Student: The target is a stress-response A/B barrel domain-containing protein from leotiomyceta, and the binder is a nanobody.

Target sequence: MPITRVTLFKVPEEEHRQQLLAMYKTMAQDALKDGKPYIRSVRAGSTFDDQRRQGYTLAVVSEFDSVDDMNYYDNDCKAHANLKVVAKNVHQGVMMTFFESVTN

Starting nanobody: QVQLQESGGGLVQPGGSLRLSCAASGSFKFVNESGWYRQAPGKQRELVAAILGSGYIKYADSVKGRFTISRDNAKNTVYLQMNSLKPEDTAVYYCTADRNYLYYDYWGQGTQVTVSS

Computed backbone of the complex, before any changes:
Amino acid sequence: MPITRVTLFKVPEEEHRQQLLAMYKTMAQDALKDGKPYIRSVRAGSTFDDQRRQGYTLAVVSEFDSVDDMNYYDNDCKAHANLKVVAKNVHQGVMMTFFESVTN
Amino acid sequence: QVQLQESGGGLVQPGGSLRLSCAASGSFKFVNESGWYRQAPGKQRELVAAILGSGYIKYADSVKGRFTISRDNAKNTVYLQMNSLKPEDTAVYYCTADRNYLYYDYWGQGTQVTVSS
């Protein structure tokens, strides 16, 4: 069953946001499992300046074929590991959740 | 809940070697991403070396060829072998382990490495 993942970061510095967005821009192509791309889609962007964002300045929506592929993304994926090094140094908070969509 | 404990730091002359070890408390296993960061006075923490669940290893450019990270699953321990040490390697070294999908790490207390004549 396809998995939708939503990740929100508090990244206050513009330079750091642009660094992460550059990595996300090519993530679907760069992330490989058994030598093949495995992430269905990645959409990422800086959030608009709206007080409801509560400091979450960068948003990512990604889609995986399964929980197993998402677990690979988190535990074994080289491309994600490179992104995590940057993210861990620059974020001041993260929210992540994932679900099976009930919509098309 | 997870406590990481470093050992093996100390004072060493330039060109010398040290081996850092990192042990984890409880049932935690070093099977996912783990690694070593360091922080020199007045500087931000920087990655030194990381090892992924897959076994892929990444080093900072400044330590490539001199430092070696390894993981011993039987001993549940992560090591950093530091050879050809230089004064600029002086820092507090922290063991870290990925908290899985949270973009946070578990961190040890740190061990001081001082390279001085």
């Amino acid at each position: 069953m396809p998995i939708t993942r939503v990740t929100l970061f508090k990244v206050p510095e513009e330079e750091h946001r642009q660094q992460l967005l550059a990595m996300y821009k090519t993530m679907a192509q760069d992330a490989l499992k058994d030598g093949k791309p495995y992430i269905r889609s990645v959409r990422a962007g800086s959030t608009f300046d709206d007080q409801r964002r509560q400091g979450y300045t960068l948003a990512v929506v990604s889609e995986f074929d399964s929980v197993d592929d998402m677990n690979y993304y988190d535990n074994d994926c080289k491309a994600h590991a490179n992104l995590k090094v940057v993210a861990k140094n620059v974020h001041q908070g993260v929210m992540m959740t994932f679900f099976e969509s009930v919509t098309n | 809940q997870v406590q990481l404990q470093e050992s093996g730091g100390g004072l060493v002359q330039p060109g010398g070697s040290l081996r850092l070890s990192c042990a984890a408390s409880g049932s935690f296993k070093f099977v996912n991403e783990s690694g070593w960061y360091r922080q020199a006075p007045g500087k931000q923490r920087e990655l030194v070396a990381a090892i992924l669940g897959s076994g892929y290893i990444k080093y900072a450019d400044s330590v490539k060829g001199r430092f070696t990270i390894s993981r011993d699953n039987a001993k549940n321990t992560v090591y950093l072998q530091m050879n050809s040490l230089k004064p600029e390697d002086t820092a507090v070294y922290y063991c870290t382990a990925d908290r899985n999908y949270l973009y946070y790490d578990y961190w040890g207390q740190g061990t001081q490495v001082t390279v001085s004549s």

How does it sit on the target?

Tutor: It has no reliable placement, so its contacts are unknown. All structures and outcomes here are computed, with nothing measured in a lab. Numbering is sequential along each chain, with no antibody scheme. Each variant builds on the baseline, the best design so far.

Student: What about swapping the binder's serine 54 to leucine in CDR2, with aspartate 98 to asparagine and tyrosine 101 to asparagine in CDR3?

Tutor: That variant is predicted to bind worse. CDR3 loses a charge and a ring, but without a dependable pose, contacts cannot explain the result.

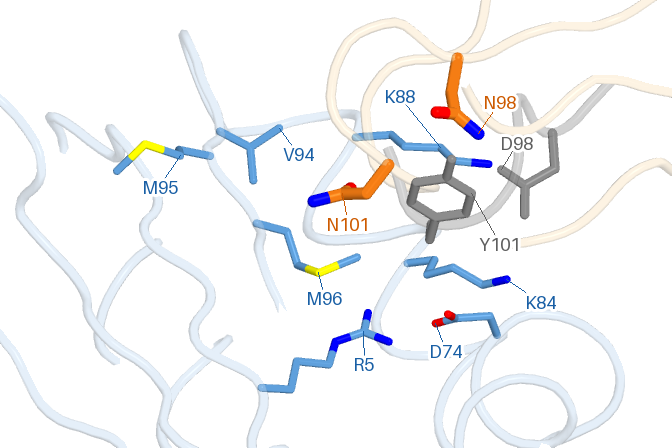
Tyrosine 101 to asparagine and aspartate 98 to asparagine, old side chains gray and new orange, with target residues including Asp74, Lys84 and Lys88 in blue. Each close-up shows one of several predicted models, with close polar atoms joined by dashes; the description keeps to bonds found in a majority of the models.

Student: Leucine 52 to aspartate in CDR2, with tyrosine 101 to isoleucine and tyrosine 103 to phenylalanine in CDR3?

Tutor: Adding that charge while removing both hydroxyls is disfavored by the calculation.

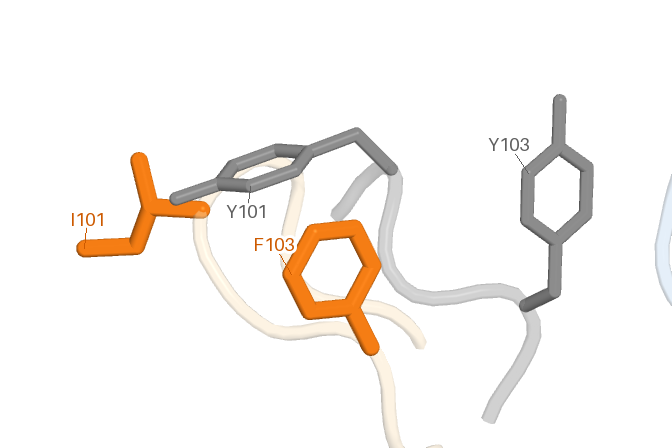
Tyrosine 103 to phenylalanine and tyrosine 101 to isoleucine, with the old binder overlaid on the new pose.

Student: Glutamate 33 to phenylalanine in CDR1, with leucine 52 to threonine and lysine 58 to aspartate in CDR2?

Tutor: This trades an acid for a ring, shrinks position 52 and reverses a charge. It is predicted to bind worse.

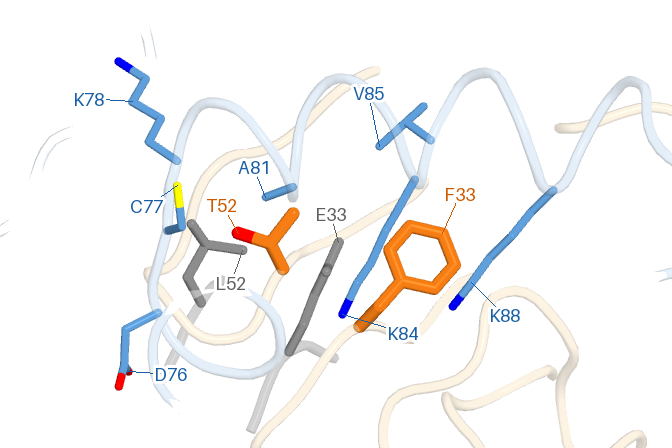
Leucine 52 to threonine and glutamate 33 to phenylalanine, with target Asp76, Ala81 and Val85.

Student: Asparagine 32 to leucine in CDR1, with aspartate 98 to glycine and tyrosine 104 to alanine in CDR3?

Tutor: The calculation disfavors this set, which makes CDR1 greasier and pares down CDR3.

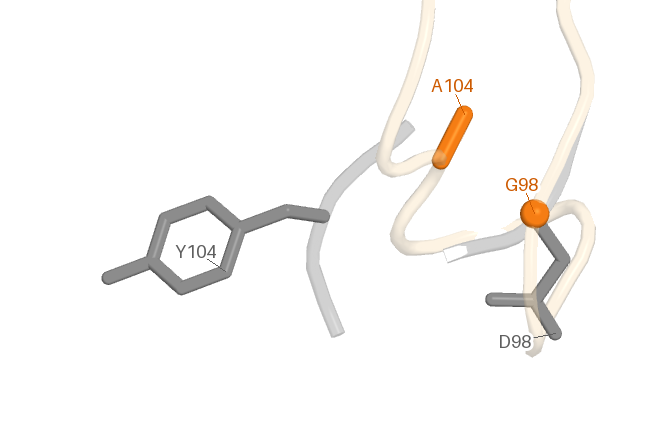
Tyrosine 104 to alanine and aspartate 98 to glycine, with the old binder overlaid on the new pose.

Student: Tyrosine 56 to alanine in CDR2, with tyrosine 103 to phenylalanine?

Tutor: With a ring gone from CDR2 and a hydroxyl from CDR3, predicted binding is worse.

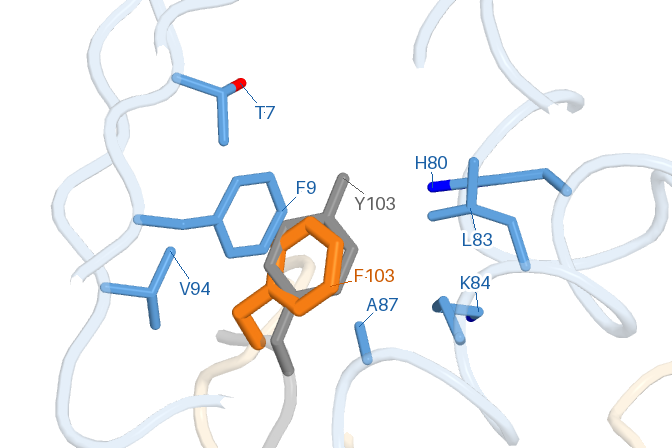
Tyrosine 103 to phenylalanine, with target Phe9, Leu83 and Val94.

Student: Phenylalanine 30 to glycine in CDR1, with leucine 52 to alanine?

Tutor: Both remove hydrophobic bulk, and the pair is disfavored by the calculation.

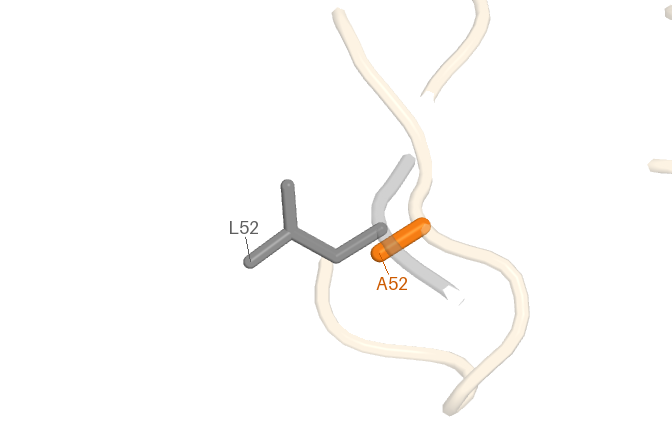
Leucine 52 to alanine, with the old binder overlaid on the new pose.

Student: Glycine 53 to asparagine and serine 54 to tyrosine?

Tutor: Enlarging these CDR2 neighbors gives worse predicted binding.

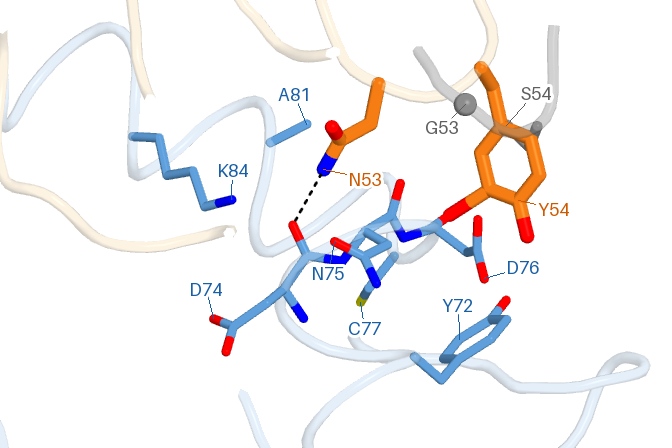
Serine 54 to tyrosine and glycine 53 to asparagine, with target Asp74, Asn75 and Asp76.

Student: Glutamate 33 to threonine and tyrosine 101 to leucine?

Tutor: CDR1 gives up a charge and CDR3 an aromatic ring. The calculation disfavors the combination.

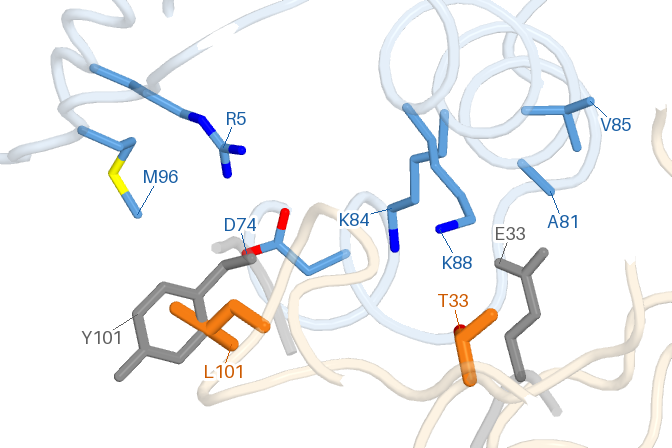
Tyrosine 101 to leucine and glutamate 33 to threonine, with target Asp74, Lys84 and Val85.

Student: Tyrosine 101 to phenylalanine, tyrosine 103 to aspartate and aspartate 105 to asparagine?

Tutor: This relocates a negative charge within CDR3 and is predicted to bind worse. Like every variant so far, it lacks a trustworthy pose to explain why. The starting design remains the baseline.

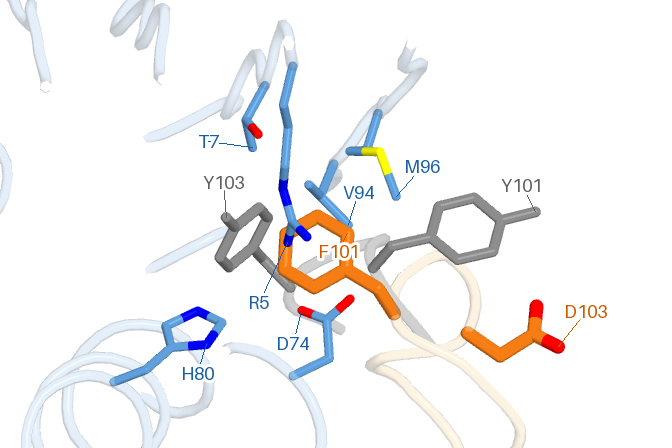
Tyrosine 103 to aspartate and tyrosine 101 to phenylalanine, with the old binder overlaid on the new pose beside target Arg5, His80 and Val94.

Student: Glycine 53 to glutamine, lysine 58 to isoleucine and tyrosine 103 to tryptophan?

Tutor: This variant is predicted to bind better and becomes the baseline, now with a credible pose. In CDR2, Gln53 rests against target Asn75, and Ile58 against target Ala81 and Asn82. In CDR3, Trp103 meets the target's strand residues Phe9 and Val94 and its helical His80 and Lys84.

The larger ring plausibly fills a partly hydrophobic space between helix and sheet, while isoleucine may suit the target's alanine better than a charged lysine does. The swaps come together, so none earns the credit alone.

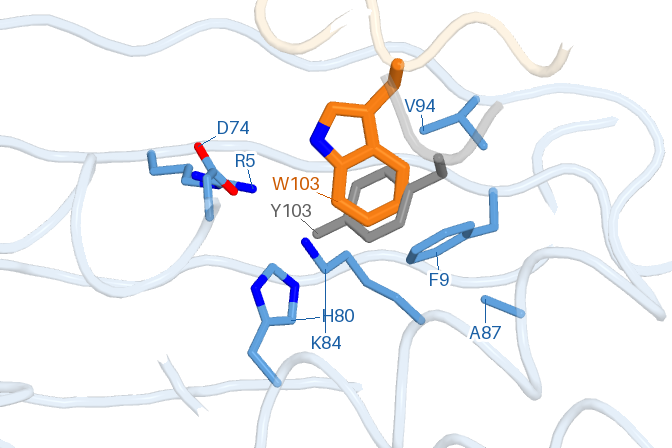
Tyrosine 103 to tryptophan, with target Phe9, His80, Lys84 and Val94.

Student: What about glutamate 33 to phenylalanine and aspartate 98 to glutamate?

Tutor: In the baseline, Glu33 forms a salt bridge with target Lys84, and Asp98 with target Lys88. The calculation favors the variant, so both swaps carry forward.

Phe33 lies against target Val85 and Lys88, while Glu98 bridges both lysines. Binder Leu102 and Trp103 gain contact with target Asp74 and Lys88, respectively, though binder Asp105 loses its hydrogen bond to target His91. The longer acid probably takes over the pairing with Lys84, freeing position 33 for nonpolar packing. Phe33 also appears in an earlier, disfavored variant, so its surroundings seem to matter.

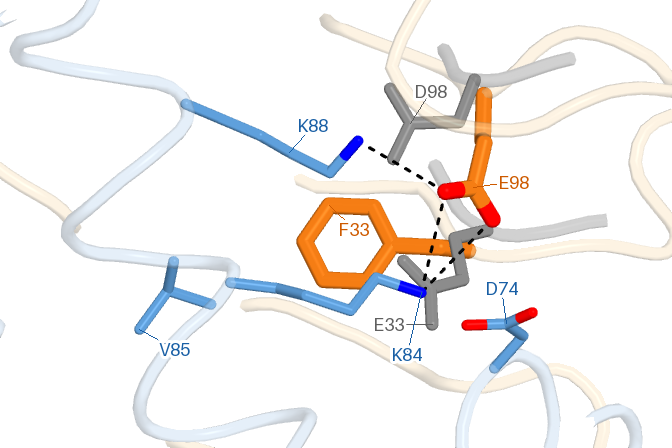
Glutamate 33 to phenylalanine and aspartate 98 to glutamate, with target Lys84, Val85 and Lys88.

Student: Phenylalanine 30 to glycine and serine 54 to tyrosine?

Tutor: Phe30 has no consistent target contact, and Ser54 touches target Asp76. The variant is predicted to bind far worse, and its placement becomes uncertain. Contacts don't explain this, though Phe30 may support CDR1's shape in a way flexible glycine cannot.

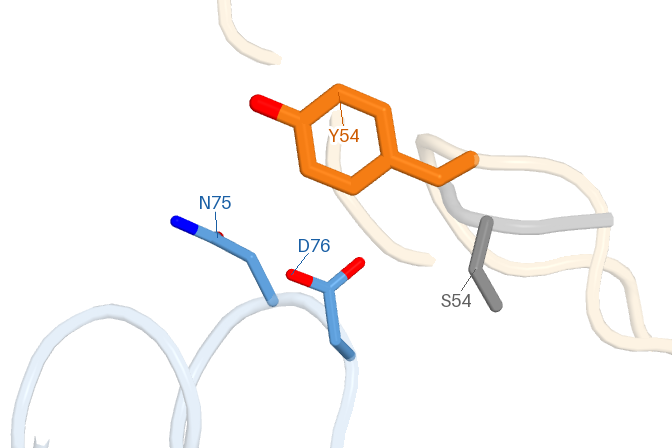
Serine 54 to tyrosine, with target Asn75 and Asp76.

Student: Serine 54 to tyrosine with tyrosine 101 to glycine?

Tutor: Ser54 sits against target Asp76, while Tyr101 has no lasting partner on the target. This pair is disfavored by the calculation, so the baseline stands.

Tyr54 still meets Asp76, Gly101 only grazes target Asn75 and Lys84, and binder Leu102 loses contact with target Asp74. The added ring finds no new partner, and glycine may loosen CDR3.

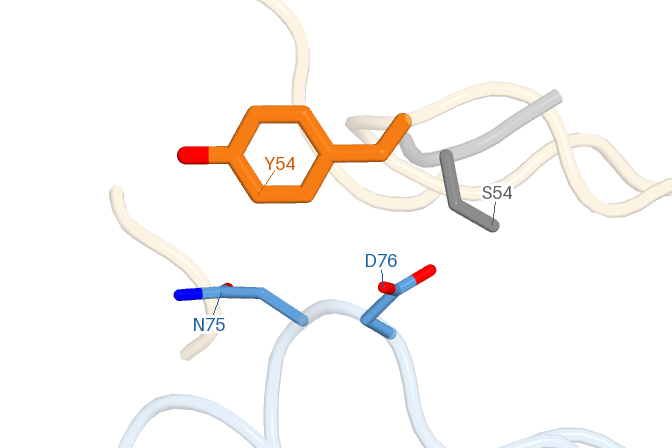
Serine 54 to tyrosine, shown with target Asn75 and Asp76.

Student: Serine 34 to asparagine in CDR1 and leucine 102 to serine in CDR3?

Tutor: Ser34 makes no regular target contact, and Leu102 leans on target Asp74. Predicted binding is better, making this the new baseline.

Ser102 stays against Asp74 and now hydrogen-bonds to it and to target Lys84. A small hydroxyl likely suits that charged spot better than a greasy side chain. Binder Trp103 trades target Lys88 for Leu83, and framework Trp107 picks up Lys88. Asn34 has no steady partner on the target, but an indirect contribution remains possible.

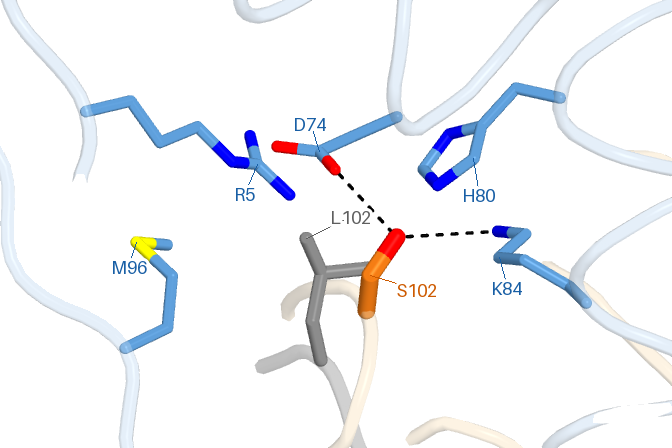
Leucine 102 to serine, with target Asp74, His80 and Lys84.

Student: Phenylalanine 28 to isoleucine in CDR1, with serine 54 to tyrosine?

Tutor: Phe28 doesn't consistently reach the target, and Ser54 now just brushes target Asn75 and Asp76. The calculation strongly disfavors this variant, leaving no reliable pose to interpret. Disturbed packing within CDR1, bulk at position 54, or both could be responsible.

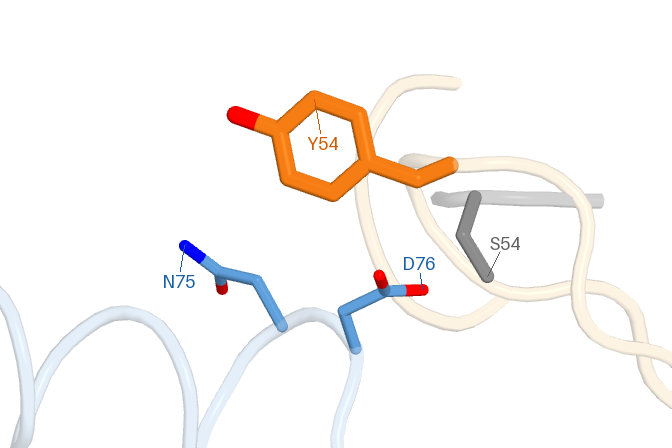
Serine 54 to tyrosine, beside target Asn75 and Asp76.

Student: Serine 54 to tyrosine, with arginine 99 to proline and tyrosine 101 to glycine in CDR3?

Tutor: Ser54 skims target Asn75 and Asp76, while neither Arg99 nor Tyr101 holds a target contact. The variant is predicted to bind far worse and is dropped. Its pose is uncertain, but proline restricts the backbone and glycine frees it, so together they might displace the binder's neighboring Glu98, Ser102 and Trp103.

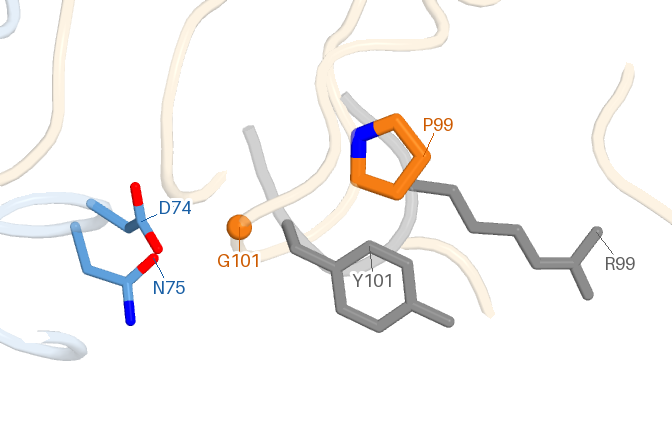
Tyrosine 101 to glycine and arginine 99 to proline, with target Asp74 and Asn75.

Student: Which design comes out best overall?

Tutor: The baseline carrying Phe33, Asn34, Gln53, Ile58, Glu98, Ser102 and Trp103. It is predicted to bind far better than the start, with a confidently modelled interface.

Final nanobody: QVQLQESGGGLVQPGGSLRLSCAASGSFKFVNFNGWYRQAPGKQRELVAAILQSGYIIYADSVKGRFTISRDNAKNTVYLQMNSLKPEDTAVYYCTAERNYSWYDYWGQGTQVTVSS

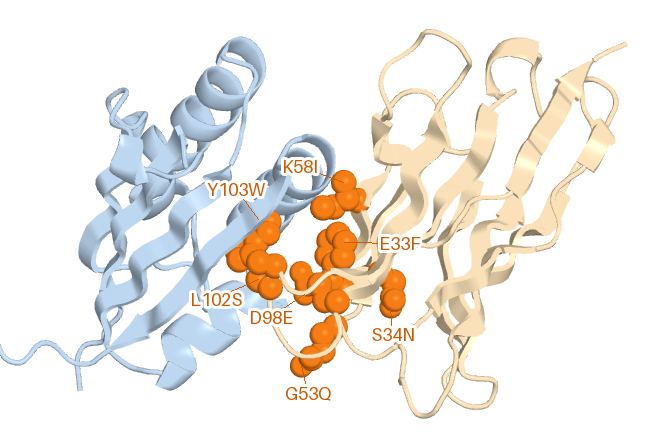
The whole final complex, target pale blue and binder pale orange, with side chains that differ from the start as orange spheres.

Student: What does this target want from a binder?

Tutor: The predictions favor nonpolar packing along its helical surface, with polar partners for its charges. In CDR3, that means a large aromatic at 103 reaching target Phe9, Leu83, Ala87 and Val94, a long acid at 98 pairing with target Lys84 and Lys88, and a small hydroxyl at 102 for target Asp74 and Lys84. Binder Asp105 also pairs with Lys88.

Hydrophobic side chains at binder positions 33 and 58 cover target Val85 and Ala81, while the original Leu52 and Tyr56 meet target Asp76 and Lys78, respectively. The framework takes part too: Tyr37 hydrogen-bonds to the backbone of target Val85, Leu47 rests against that valine, and Arg45 hydrogen-bonds to target Asn89.

The predictions argue against bulk at binder position 54, replacing Phe28 or Phe30, and putting glycine or proline into CDR3. Those swaps appear only in combinations, so each warning is an inference, but they suggest that residues away from the target can matter by holding the loops in shape.